The target is the THUMP domain of a probable tRNA sulfurtransferase from Oceanobacillus iheyensis.

Target sequence: EPIIEKLKNVFGIHSLSIAIRVENTEEQIKEGALYALKREANAKTFKVTVKRISKDFPIPSQQMNQILGGHLLANTNDITVNVHEPDVEVRVEIRKEATYITSGT

Starting binder sequence: EIEILVKFLNDKGEEVKEYVPIPKRLQELMSERMLIGVIADIIEPIRRLYKANSPGLNARKYRRLVRRIRRLINRKLDRVLAEAEAAQ

Backbone model:
């Protein structure tokens, strides 16, 4: 089965995608997350996922998730949160050198 | 600023993420949609490179594999950039 064969090959390489790189500040992370969400046309619901790899960043992941969720809601129209089956997941990974933001279904 | 995200397994079987910068000039010349097309062209070559180099993977071989993946991506980006600039 070609699909099964591709899944075996993906075991080592899951995906290639484009990530937004921002500086490790609350303001830039908020701006980047908003940009990522707004470029997802036709999205009606979203979820934010924050992974803090660098403990140098002073805001814990759960708090940062709440900050970003609030920011996205305040700066969008007709988009709401759905943590189970969102139209768009905005993934935020905070590393020592920078924060990387991706979005997708 | 945008970068290419590569998700793959390291020598310990853990999922890791590697970020590869996209030249700023290329970001000025190409839309995100066009850059996604560039990524689509290189996913299978990268998978073949990983498959050929993954048997007996250890920390040293992993680092070498990452460098080869990065080099493959950068060569593609450089070629696309040269083509985009020539079309100016």
């Amino acid at each position: 089965e070609p699909i099964i064969e591709k899944l075996k090959n993906v075991f080592g390489i899951h995906s290639l995608s484009i990530a937004i790189r921002v500086e490790n500040t609350e303001e830039q992370i908020k701006e980047g997350a908003l940009y990522a969400l707004k470029r997802e046309a036709n999205a009606k619901t979203f979820k934010v996922t924050v992974k803090r790899i660098s403990k140098d960043f002073p805001i814990p992941s759960q708090q940062m998730n709440q900050i970003l969720g609030g920011h996205l809601l305040a700066n969008t129209n007709d988009i709401t949160v759905n943590v189970h089956e969102p139209d768009v997941e905005v993934r935020v990974e905070i590393r020592k050198e920078a924060t990387y933001i991706t979005s997708g279904t | 600023e945008i970068e290419i995200l590569v998700k793959f397994l390291n020598d310990k079987g853990e999922e890791v993420k590697e970020y590869v910068p996209i030249p700023k000039r290329l970001q000025e010349l190409m839309s995100e949609r066009m850059l996604i097309g560039v990524i689509a062209d290189i996913i299978e070559p990268i998978r073949r490179l990983y498959k050929a180099n993954s048997p007996g993977l250890n920390a040293r071989k992993y680092r070498r594999l990452v460098r080869r993946i990065r080099r493959l991506i950068n060569r593609k980006l450089d070629r696309v950039l040269a083509e985009a600039e020539a079309a100016q």

All structures and binding effects described here are computed predictions, and none has been measured.

## Round 1: Both strands and a helix

What does Leu5Lys/Tyr19Leu/Arg47Val do to the starting binder? Its Leu5, in strand 1, pairs backbones with target Ser17. Tyr19, in strand 2, lies against target Ala19, Arg95 and Tyr100 and hydrogen-bonds to Glu93. Arg47, in helix 2, touches target Ile13.

Result: The variant is far less likely to bind, by the model, and the start remains the running best. No reliable complex emerges. Losing the tyrosine's ring and hydroxyl may contribute, though the three effects cannot be separated.

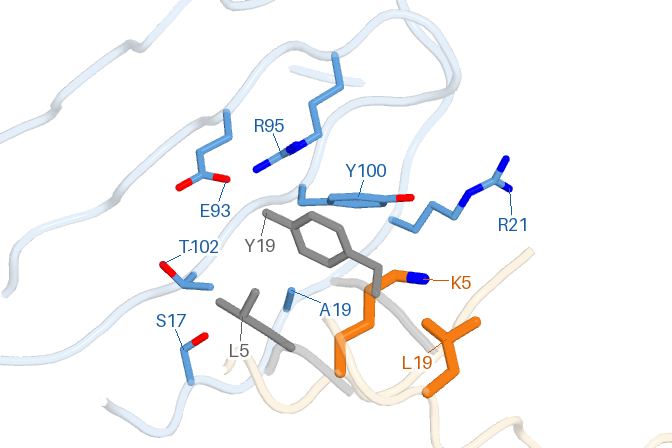
Leu5Lys and Tyr19Leu, with old side chains gray and new ones orange, beside target Ser17, Ala19, Arg21, Glu93, Arg95, Tyr100 and Thr102 in blue. Only one of the repeated predictions is pictured each time, with dashes for its possible hydrogen bonds; the discussion ignores those that don't recur across predictions.

## Round 2: Around target Leu16

How does Lys7Gln/Ile39Trp/Ile42Lys fare? Binder Lys7 pairs backbones with target His14 and Ser15, near the like charge of target Arg91. In helix 2, Ile39 touches target Leu16 and Ser17, and Ile42 shares that leucine.

Result: It comes out behind in the prediction and is set aside. Its placement on the target is uncertain. A bulky ring and a charge together may fit poorly over the leucine.

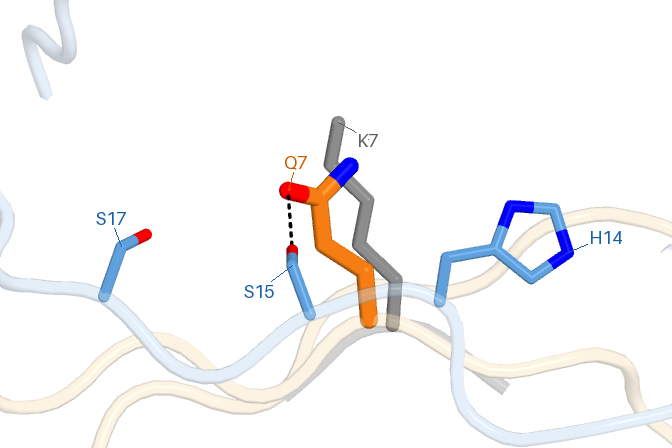
Lys7Gln with target His14, Ser15 and Ser17.

## Round 3: Changing side-chain sizes

What follows from Val6Ser/Ile42Trp/Arg47Leu? Binder Val6 and Ile42 meet target Leu16 from strand and helix, while Arg47 rests on target Ile13.

Result: The set is computed to be strongly unfavorable and is dropped. The model settles on no clear arrangement, perhaps because a small polar group and a large ring disturb the packing around target Leu16.

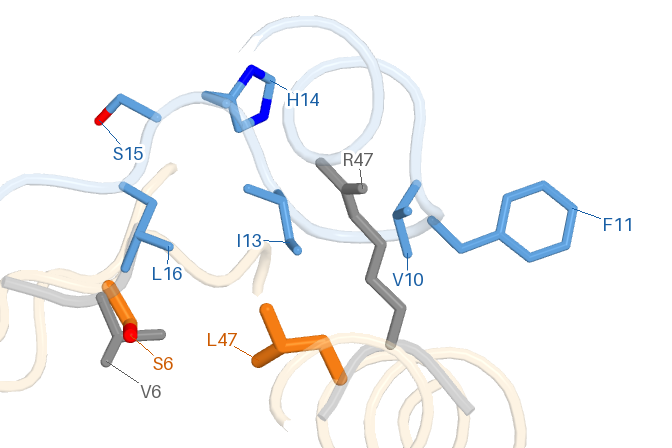
Arg47Leu and Val6Ser with target Val10, Phe11 and Ile13 through Leu16.

## Round 4: Two methionines

Does Glu1Met/Phe8Met help or hurt? In strand 1, Glu1 makes a backbone hydrogen bond and a salt bridge with target Arg21, and Phe8 touches target Ile13.

Result: The pair comes out far ahead in the prediction and becomes the running best. Met1 keeps the backbone bond without the salt bridge, and Met8 still touches target Ile13. Binder Arg47 gains hydrogen bonds to the backbone of target Ile13 and His14, and Tyr50 reaches target Lys8. A flexible methionine may let neighboring residues settle closer, but neither replacement can take the credit alone.

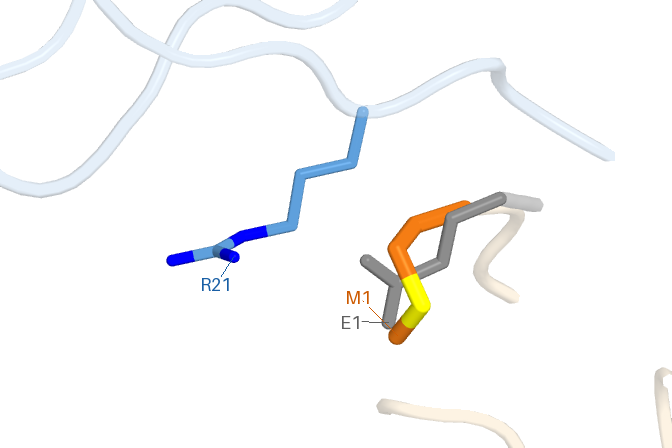
Glu1Met with target Arg21.

## Round 5: Facing target Ile18

What about Ile36Leu/Ile39Asn in helix 2? Binder Ile36 only grazes target Ile18, whereas Ile39 covers target Leu16, Ser17 and Ile18.

Result: This design is less likely to bind, by the model, and is not kept. Leu36 now rests on target Ile18. Asn39 keeps target Leu16 and bonds to the Ser17 backbone, but leaves Ile18. That bond may not repay the cost of taking an amide out of water.

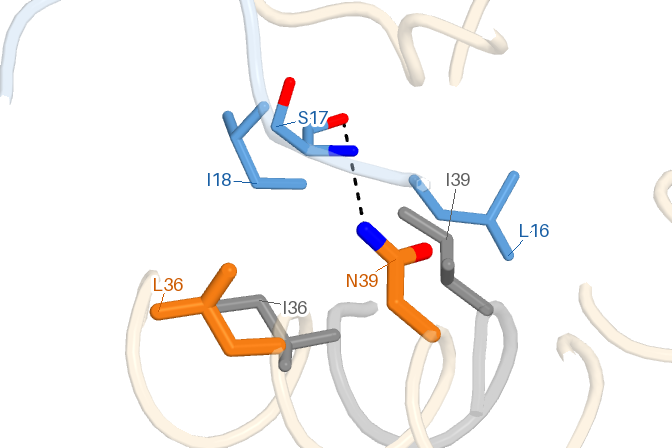
Ile39Asn and Ile36Leu with target Leu16, Ser17 and Ile18.

## Round 6: Shifting the charge

How does Asn10Asp/Lys17Tyr/Lys51Asp compare? Binder Asn10 and Lys51 lightly brush target Lys8 and Asn9, respectively. Lys17, in strand 2, has a backbone hydrogen bond with target Arg95.

Result: It falls far behind in the prediction, so the running best stands. Without a dependable complex, contacts cannot explain the loss.

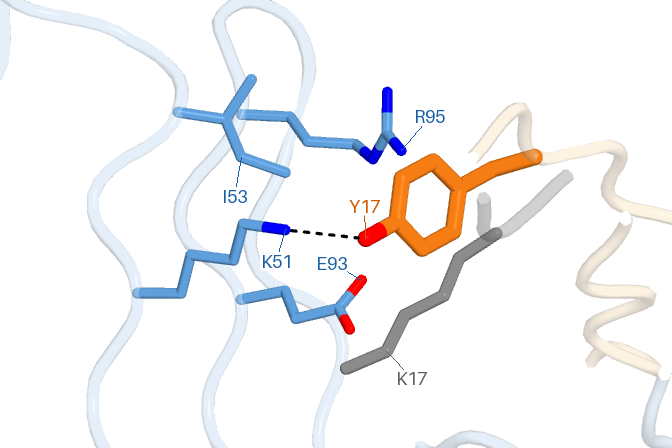
Lys17Tyr with target Lys51, Ile53, Glu93 and Arg95.

## Round 7: Along strand 1

What happens with Lys7Ser/Leu9Ser/Asn10Trp? Binder Lys7 pairs backbones with target His14 and Ser15. Leu9 pairs with target Gly12 and touches it, Lys8 and His14, while binder Asn10 skims target Lys8.

Result: The combination is computed to be highly unfavorable and is discarded. No binding position is well defined. Two small serines might leave this end of the strand poorly supported.

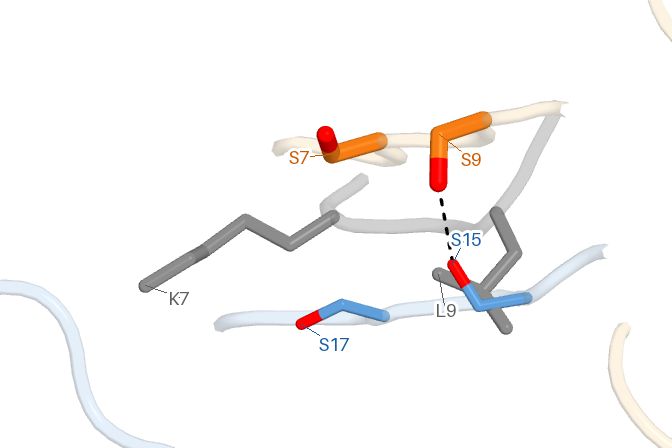
Leu9Ser and Lys7Ser with target Ser15 and Ser17, the old binder overlaid on the new pose.

## Round 8: A shorter acid and two rings

Where does Glu3Asp/Leu5Phe/Tyr50Phe land? Binder Glu3 pairs backbones with target Ala19, forms a salt bridge with Arg21 and hydrogen-bonds to Tyr100. Leu5 pairs with target Ser17, and Tyr50, in helix 2, touches target Lys8, Gly12 and Ile13.

Result: By the model it is much less likely to bind, and it is dropped. Asp3 keeps the salt bridge, Phe5 presses on target Ser17, Ala19 and Thr102, and Phe50 meets target Phe11 and Gly12. Binder Leu9 loses its backbone bond to target Gly12. The ring at position 5 may strain the strand pairing even as it adds contacts.

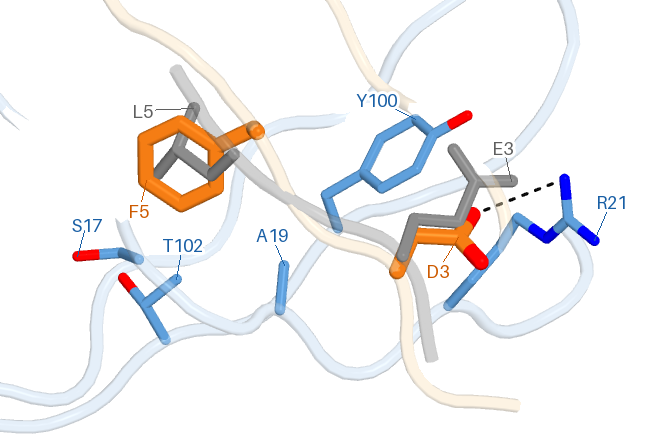
Glu3Asp and Leu5Phe with target Ser17, Ala19, Arg21, Tyr100 and Thr102.

## Round 9: Aliphatic residues in strand 1

What does Ile2Leu/Leu5Ala bring? Binder Ile2 lies on target Ile18 and Ala19, and Leu5 holds target Ser17 through its backbone.

Result: The pair is computed to be favorable and is carried forward. Leu2 touches target Ile18 and Ile20, Ala5 preserves the backbone bond, and binder Lys17 gains a hydrogen bond to target Thr102. Leucine may suit the two isoleucines, or alanine may give the paired strands room to settle.

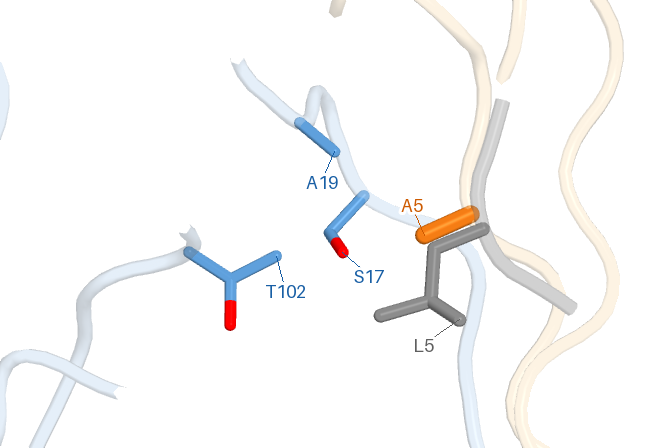
Leu5Ala with target Ser17, Ala19 and Thr102.

## Round 10: Three scattered sites

Is Met1Gln/Gly13Trp/Arg47Thr a gain or a loss? Binder Met1 pairs backbones with target Arg21, and Gly13, in strand 2, just reaches target Lys8. Arg47 bonds to the backbone of target Ile13 and His14.

Result: The variant comes out far behind in the prediction and is left aside, with no trustworthy bound structure. Threonine is probably too short for arginine's bonds, and tryptophan may not fit where glycine sits.

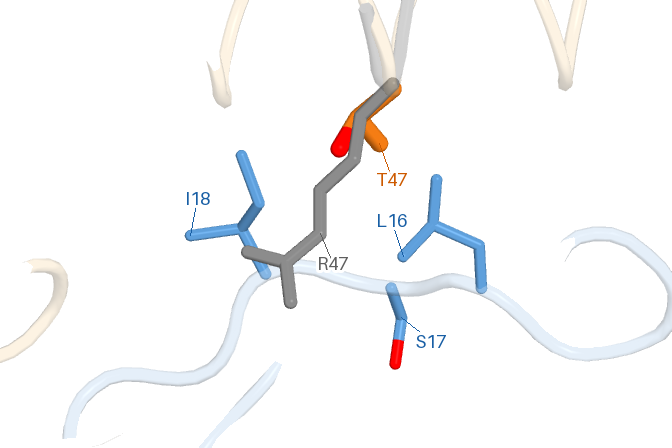
Arg47Thr with target Leu16, Ser17 and Ile18, the old binder overlaid on the new pose.

## Round 11: Strand 2 and helix 2

How does Lys17Trp/Ile42Leu/Ile43Gln turn out? Binder Lys17 hydrogen-bonds with target Arg95 and Thr102. Ile42 touches target Leu16, and Ile43 touches target Ser15 and Leu16.

Result: It is slightly more likely to bind, by the model, and becomes the running best. Trp17 keeps the backbone bond with target Arg95 and trades Thr102 for contact with Arg91. Gln43 stays on target Leu16, Leu42 hardly reaches it, and binder Lys7 loses its bond to target His14. Aromatic rings often lie well against arginine, which may offset these losses.

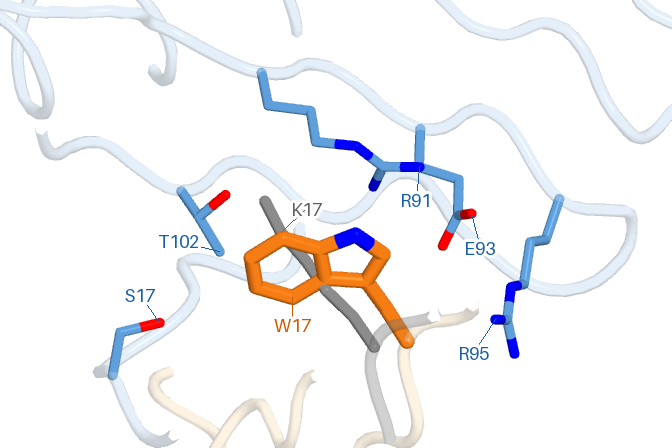
Lys17Trp with target Ser17, Arg91, Glu93, Arg95 and Thr102.

## Round 12: Two acids and a valine

What is the effect of Glu3Asp/Ile36Glu/Ile39Val? Binder Glu3 pairs with target Ala19 and forms a salt bridge with Arg21. Ile36 grazes target Ile18, and Ile39 spans target Leu16 through Ile18.

Result: The set comes out slightly ahead in the prediction and is kept. Asp3 retains both interactions and adds target Tyr100, Glu36 stays marginal, and Val39 holds target Leu16 and Ile18. Binder Ile4 and Leu42 now meet target Leu16, and Gln43 bonds to its backbone. The smaller valine may let the helix sit closer.

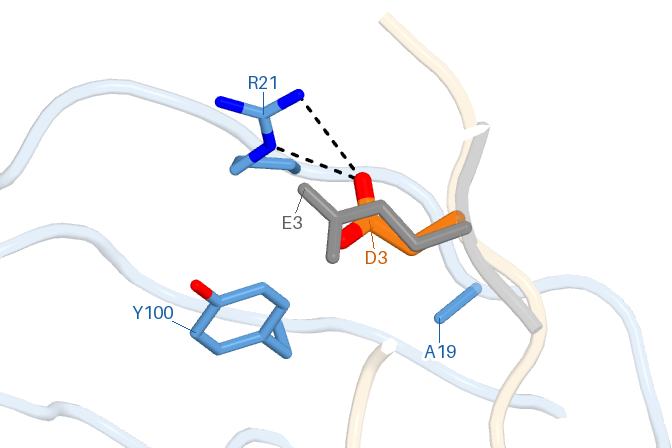
Glu3Asp with target Ala19, Arg21 and Tyr100.

## Round 13: Arginine at position 17

How does Trp17Arg/Tyr62Phe fare? Binder Trp17 leans on target Arg91 and has a backbone bond with Arg95. Tyr62, in helix 3, has no lasting target contact.

Result: It comes out about level in the prediction, and the running best stays. Arg17 keeps both contacts despite the like charge of target Arg91. Binder Lys7 and Met8 gain backbone bonds to target His14 and Ile13, possibly balancing the repulsion.

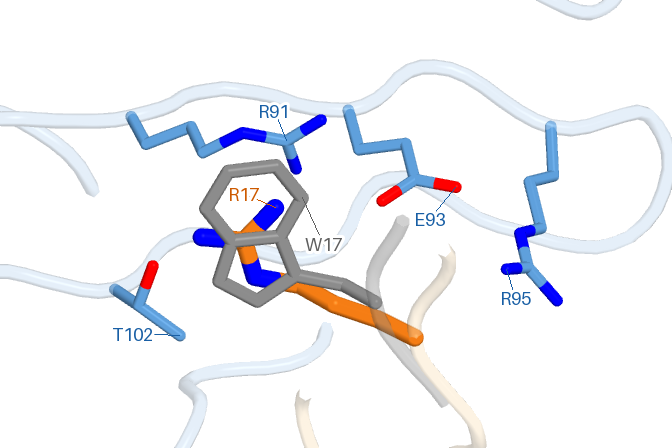
Trp17Arg with target Arg91, Glu93, Arg95 and Thr102.

## Round 14: Two strands and a loop

What does Asp3Glu/Trp17Tyr/Ser54Leu do? Binder Asp3 contacts target Ala19, Arg21 and Tyr100, and Trp17 contacts target Arg91 and Arg95. Ser54, in a binder loop, has no regular partner on the target.

Result: The set is computed to be slightly unfavorable and is not adopted. Glu3 loses target Tyr100, Tyr17 keeps tryptophan's contacts, and Leu54 reaches target Lys6, Leu7 and Val10. The shorter acid may fit a little better here, although it is not tested alone.

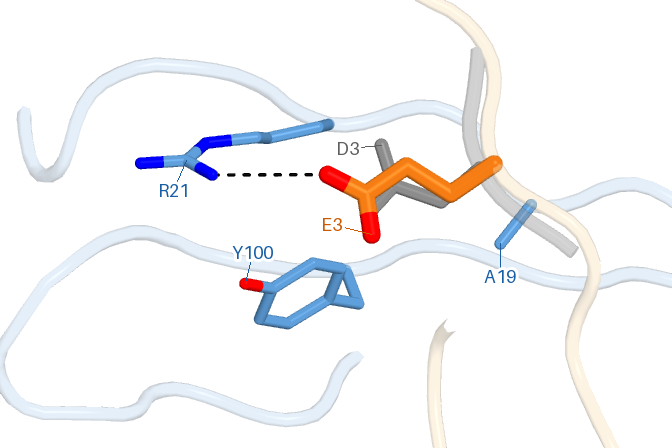
Asp3Glu with target Ala19, Arg21 and Tyr100.

## Round 15: Two aspartates

What comes of Trp17Asp/Ile46Asp? Binder Trp17 rests on target Arg91, and Ile46, in helix 2, rests on target Leu16.

Result: The model makes this variant less likely to bind, so it is dropped. The binder shifts, with Asp46 leaving target Leu16 for Lys8 and the Asn9 backbone. Asp17 keeps the backbone bond with target Arg95 but sits near Glu93. Repulsion between the acids and lost nonpolar packing may both contribute.

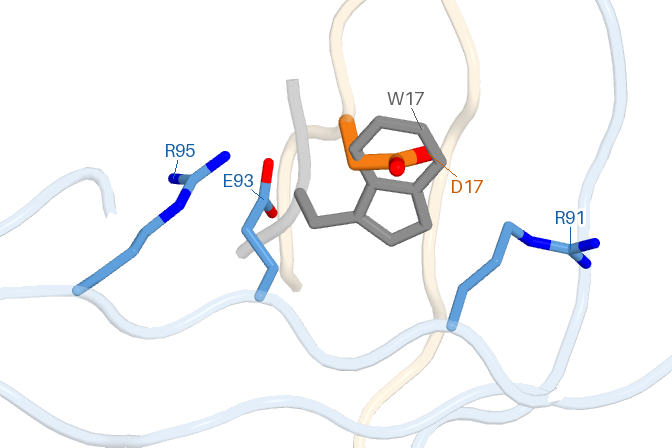
Trp17Asp with target Arg91, Glu93 and Arg95.

## Round 16: Moving an acid

Does Pro21Asp/Glu32Ala/Arg47Leu help or hurt? Binder Pro21, in strand 2, skims target Arg21. In helix 2, Glu32 hydrogen-bonds to target Tyr35 and forms a salt bridge with Arg39, while binder Arg47 now lacks a persistent target contact.

Result: It comes out behind in the prediction and is not kept. Asp21 gains a salt bridge with target Arg21 and Leu47 touches target His14, but Ala32 loses both polar links. Those links to the target's helix may be worth more than the additions.

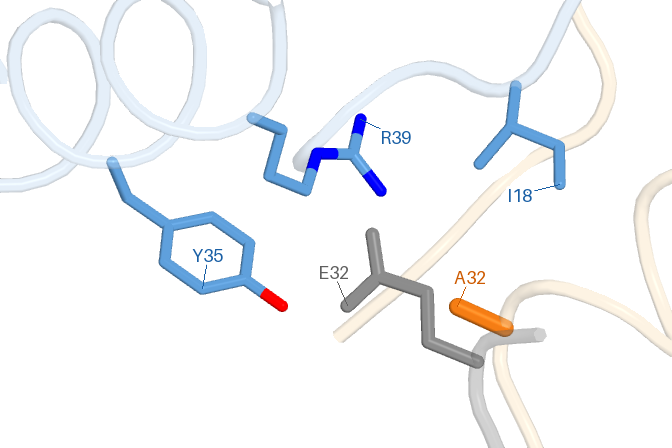
Glu32Ala with target Ile18, Tyr35 and Arg39.

## Round 17: Two asparagines

Where does Lys7Asn/Ile46Asn land? Binder Lys7 pairs backbones with target Ser15, and Ile46 touches target Leu16.

Result: The variant is about as likely to bind, by the model, and the running best is unchanged. Both contacts survive, and binder Arg47 and Tyr50 gain hydrogen bonds with target His14. These positions appear to tolerate a neutral amide.

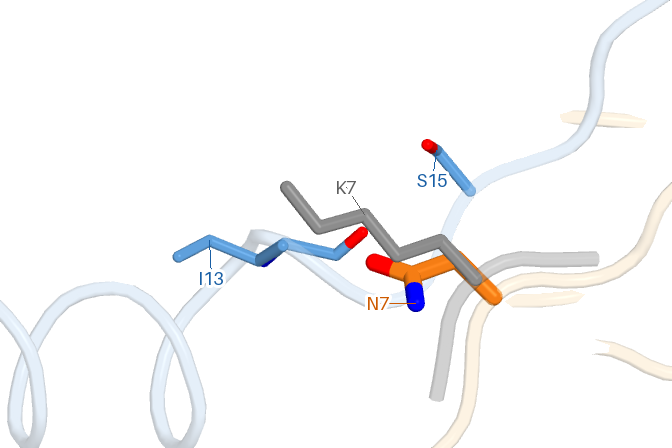
Lys7Asn with target Ile13 and Ser15.

## Round 18: One larger, one smaller

How does Leu2Trp/Ile4Val compare? In strand 1, Leu2 lies on target Ile18 and Ile20, and Ile4 on target Leu16.

Result: The pair is computed to be roughly neutral and is not carried forward. Trp2 covers the same isoleucines, while Val4 only brushes target Ser17. Binder Val6 and Leu42 lose touch with target Leu16, and Gln43 loses its bond there. New packing by binder Met1, Lys7 and Met8 may compensate.

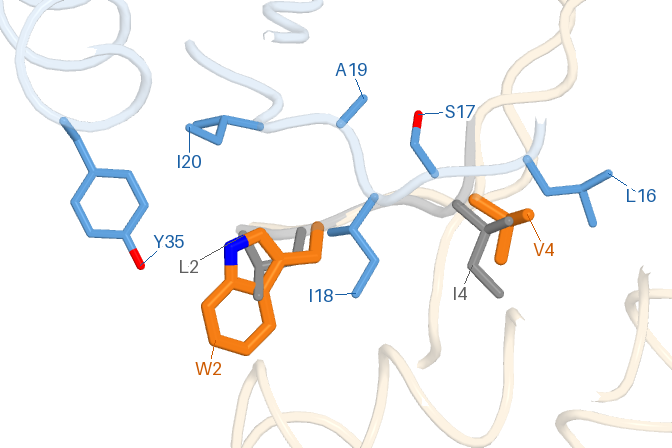
Leu2Trp and Ile4Val with target Leu16 through Ile20 and Tyr35.

## What the predictions favor

The overall best is the round 12 design, which accumulates the replacements of rounds 4, 9, 11 and 12 and comes out far ahead of the start in the prediction. Its interface is modelled with confidence.

Final binder sequence: MLDIAVKMLNDKGEEVWEYVPIPKRLQELMSERMLEGVVADLQEPIRRLYKANSPGLNARKYRRLVRRIRRLINRKLDRVLAEAEAAQ

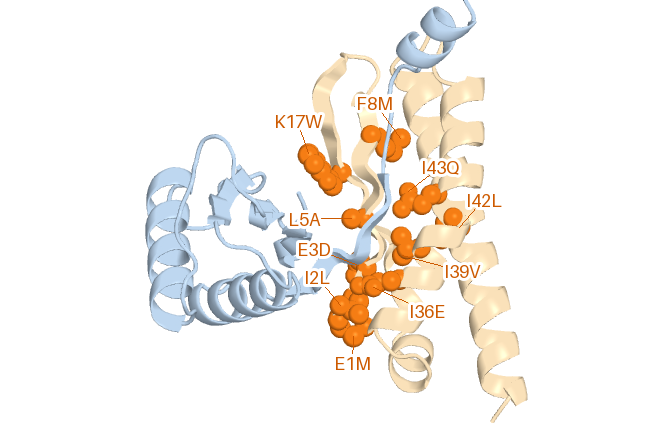
The final complex, with the target pale blue, the binder pale orange and side chains that differ from the start as orange spheres.

The predictions favor a binder strand whose positions 1, 3, 5 and 7 pair backbones with target Arg21, Ala19, Ser17 and Ser15. Side-chain preferences are inferences, because every replacement comes in a group. Along this strand they point to a hydrophobic residue at 2 for target Ile18 and Ile20, an acid at 3 for target Arg21, and a small residue at 5. Methionines at 1 and 8 together bring the largest predicted gain.

Target Leu16 is the nonpolar center, surrounded by aliphatic binder residues at 4, 6, 39, 42 and 46, with Gln43 bonding to its backbone. On strand 2, Tyr19 covers target Ala19, Arg95 and Tyr100 and bonds to Glu93, while binder position 17 suits a large side chain that can lie against target Arg91. Binder Glu32 supplies the acid for target Tyr35 and Arg39, and binder Tyr50 and Lys51 rest on target His14 and Val10.

The predictions disfavor combinations that put bulk or charge at binder positions 5 or 42, tryptophan or asparagine at 39, or acids at 17 and 46, as well as those that remove Tyr19 or Glu32.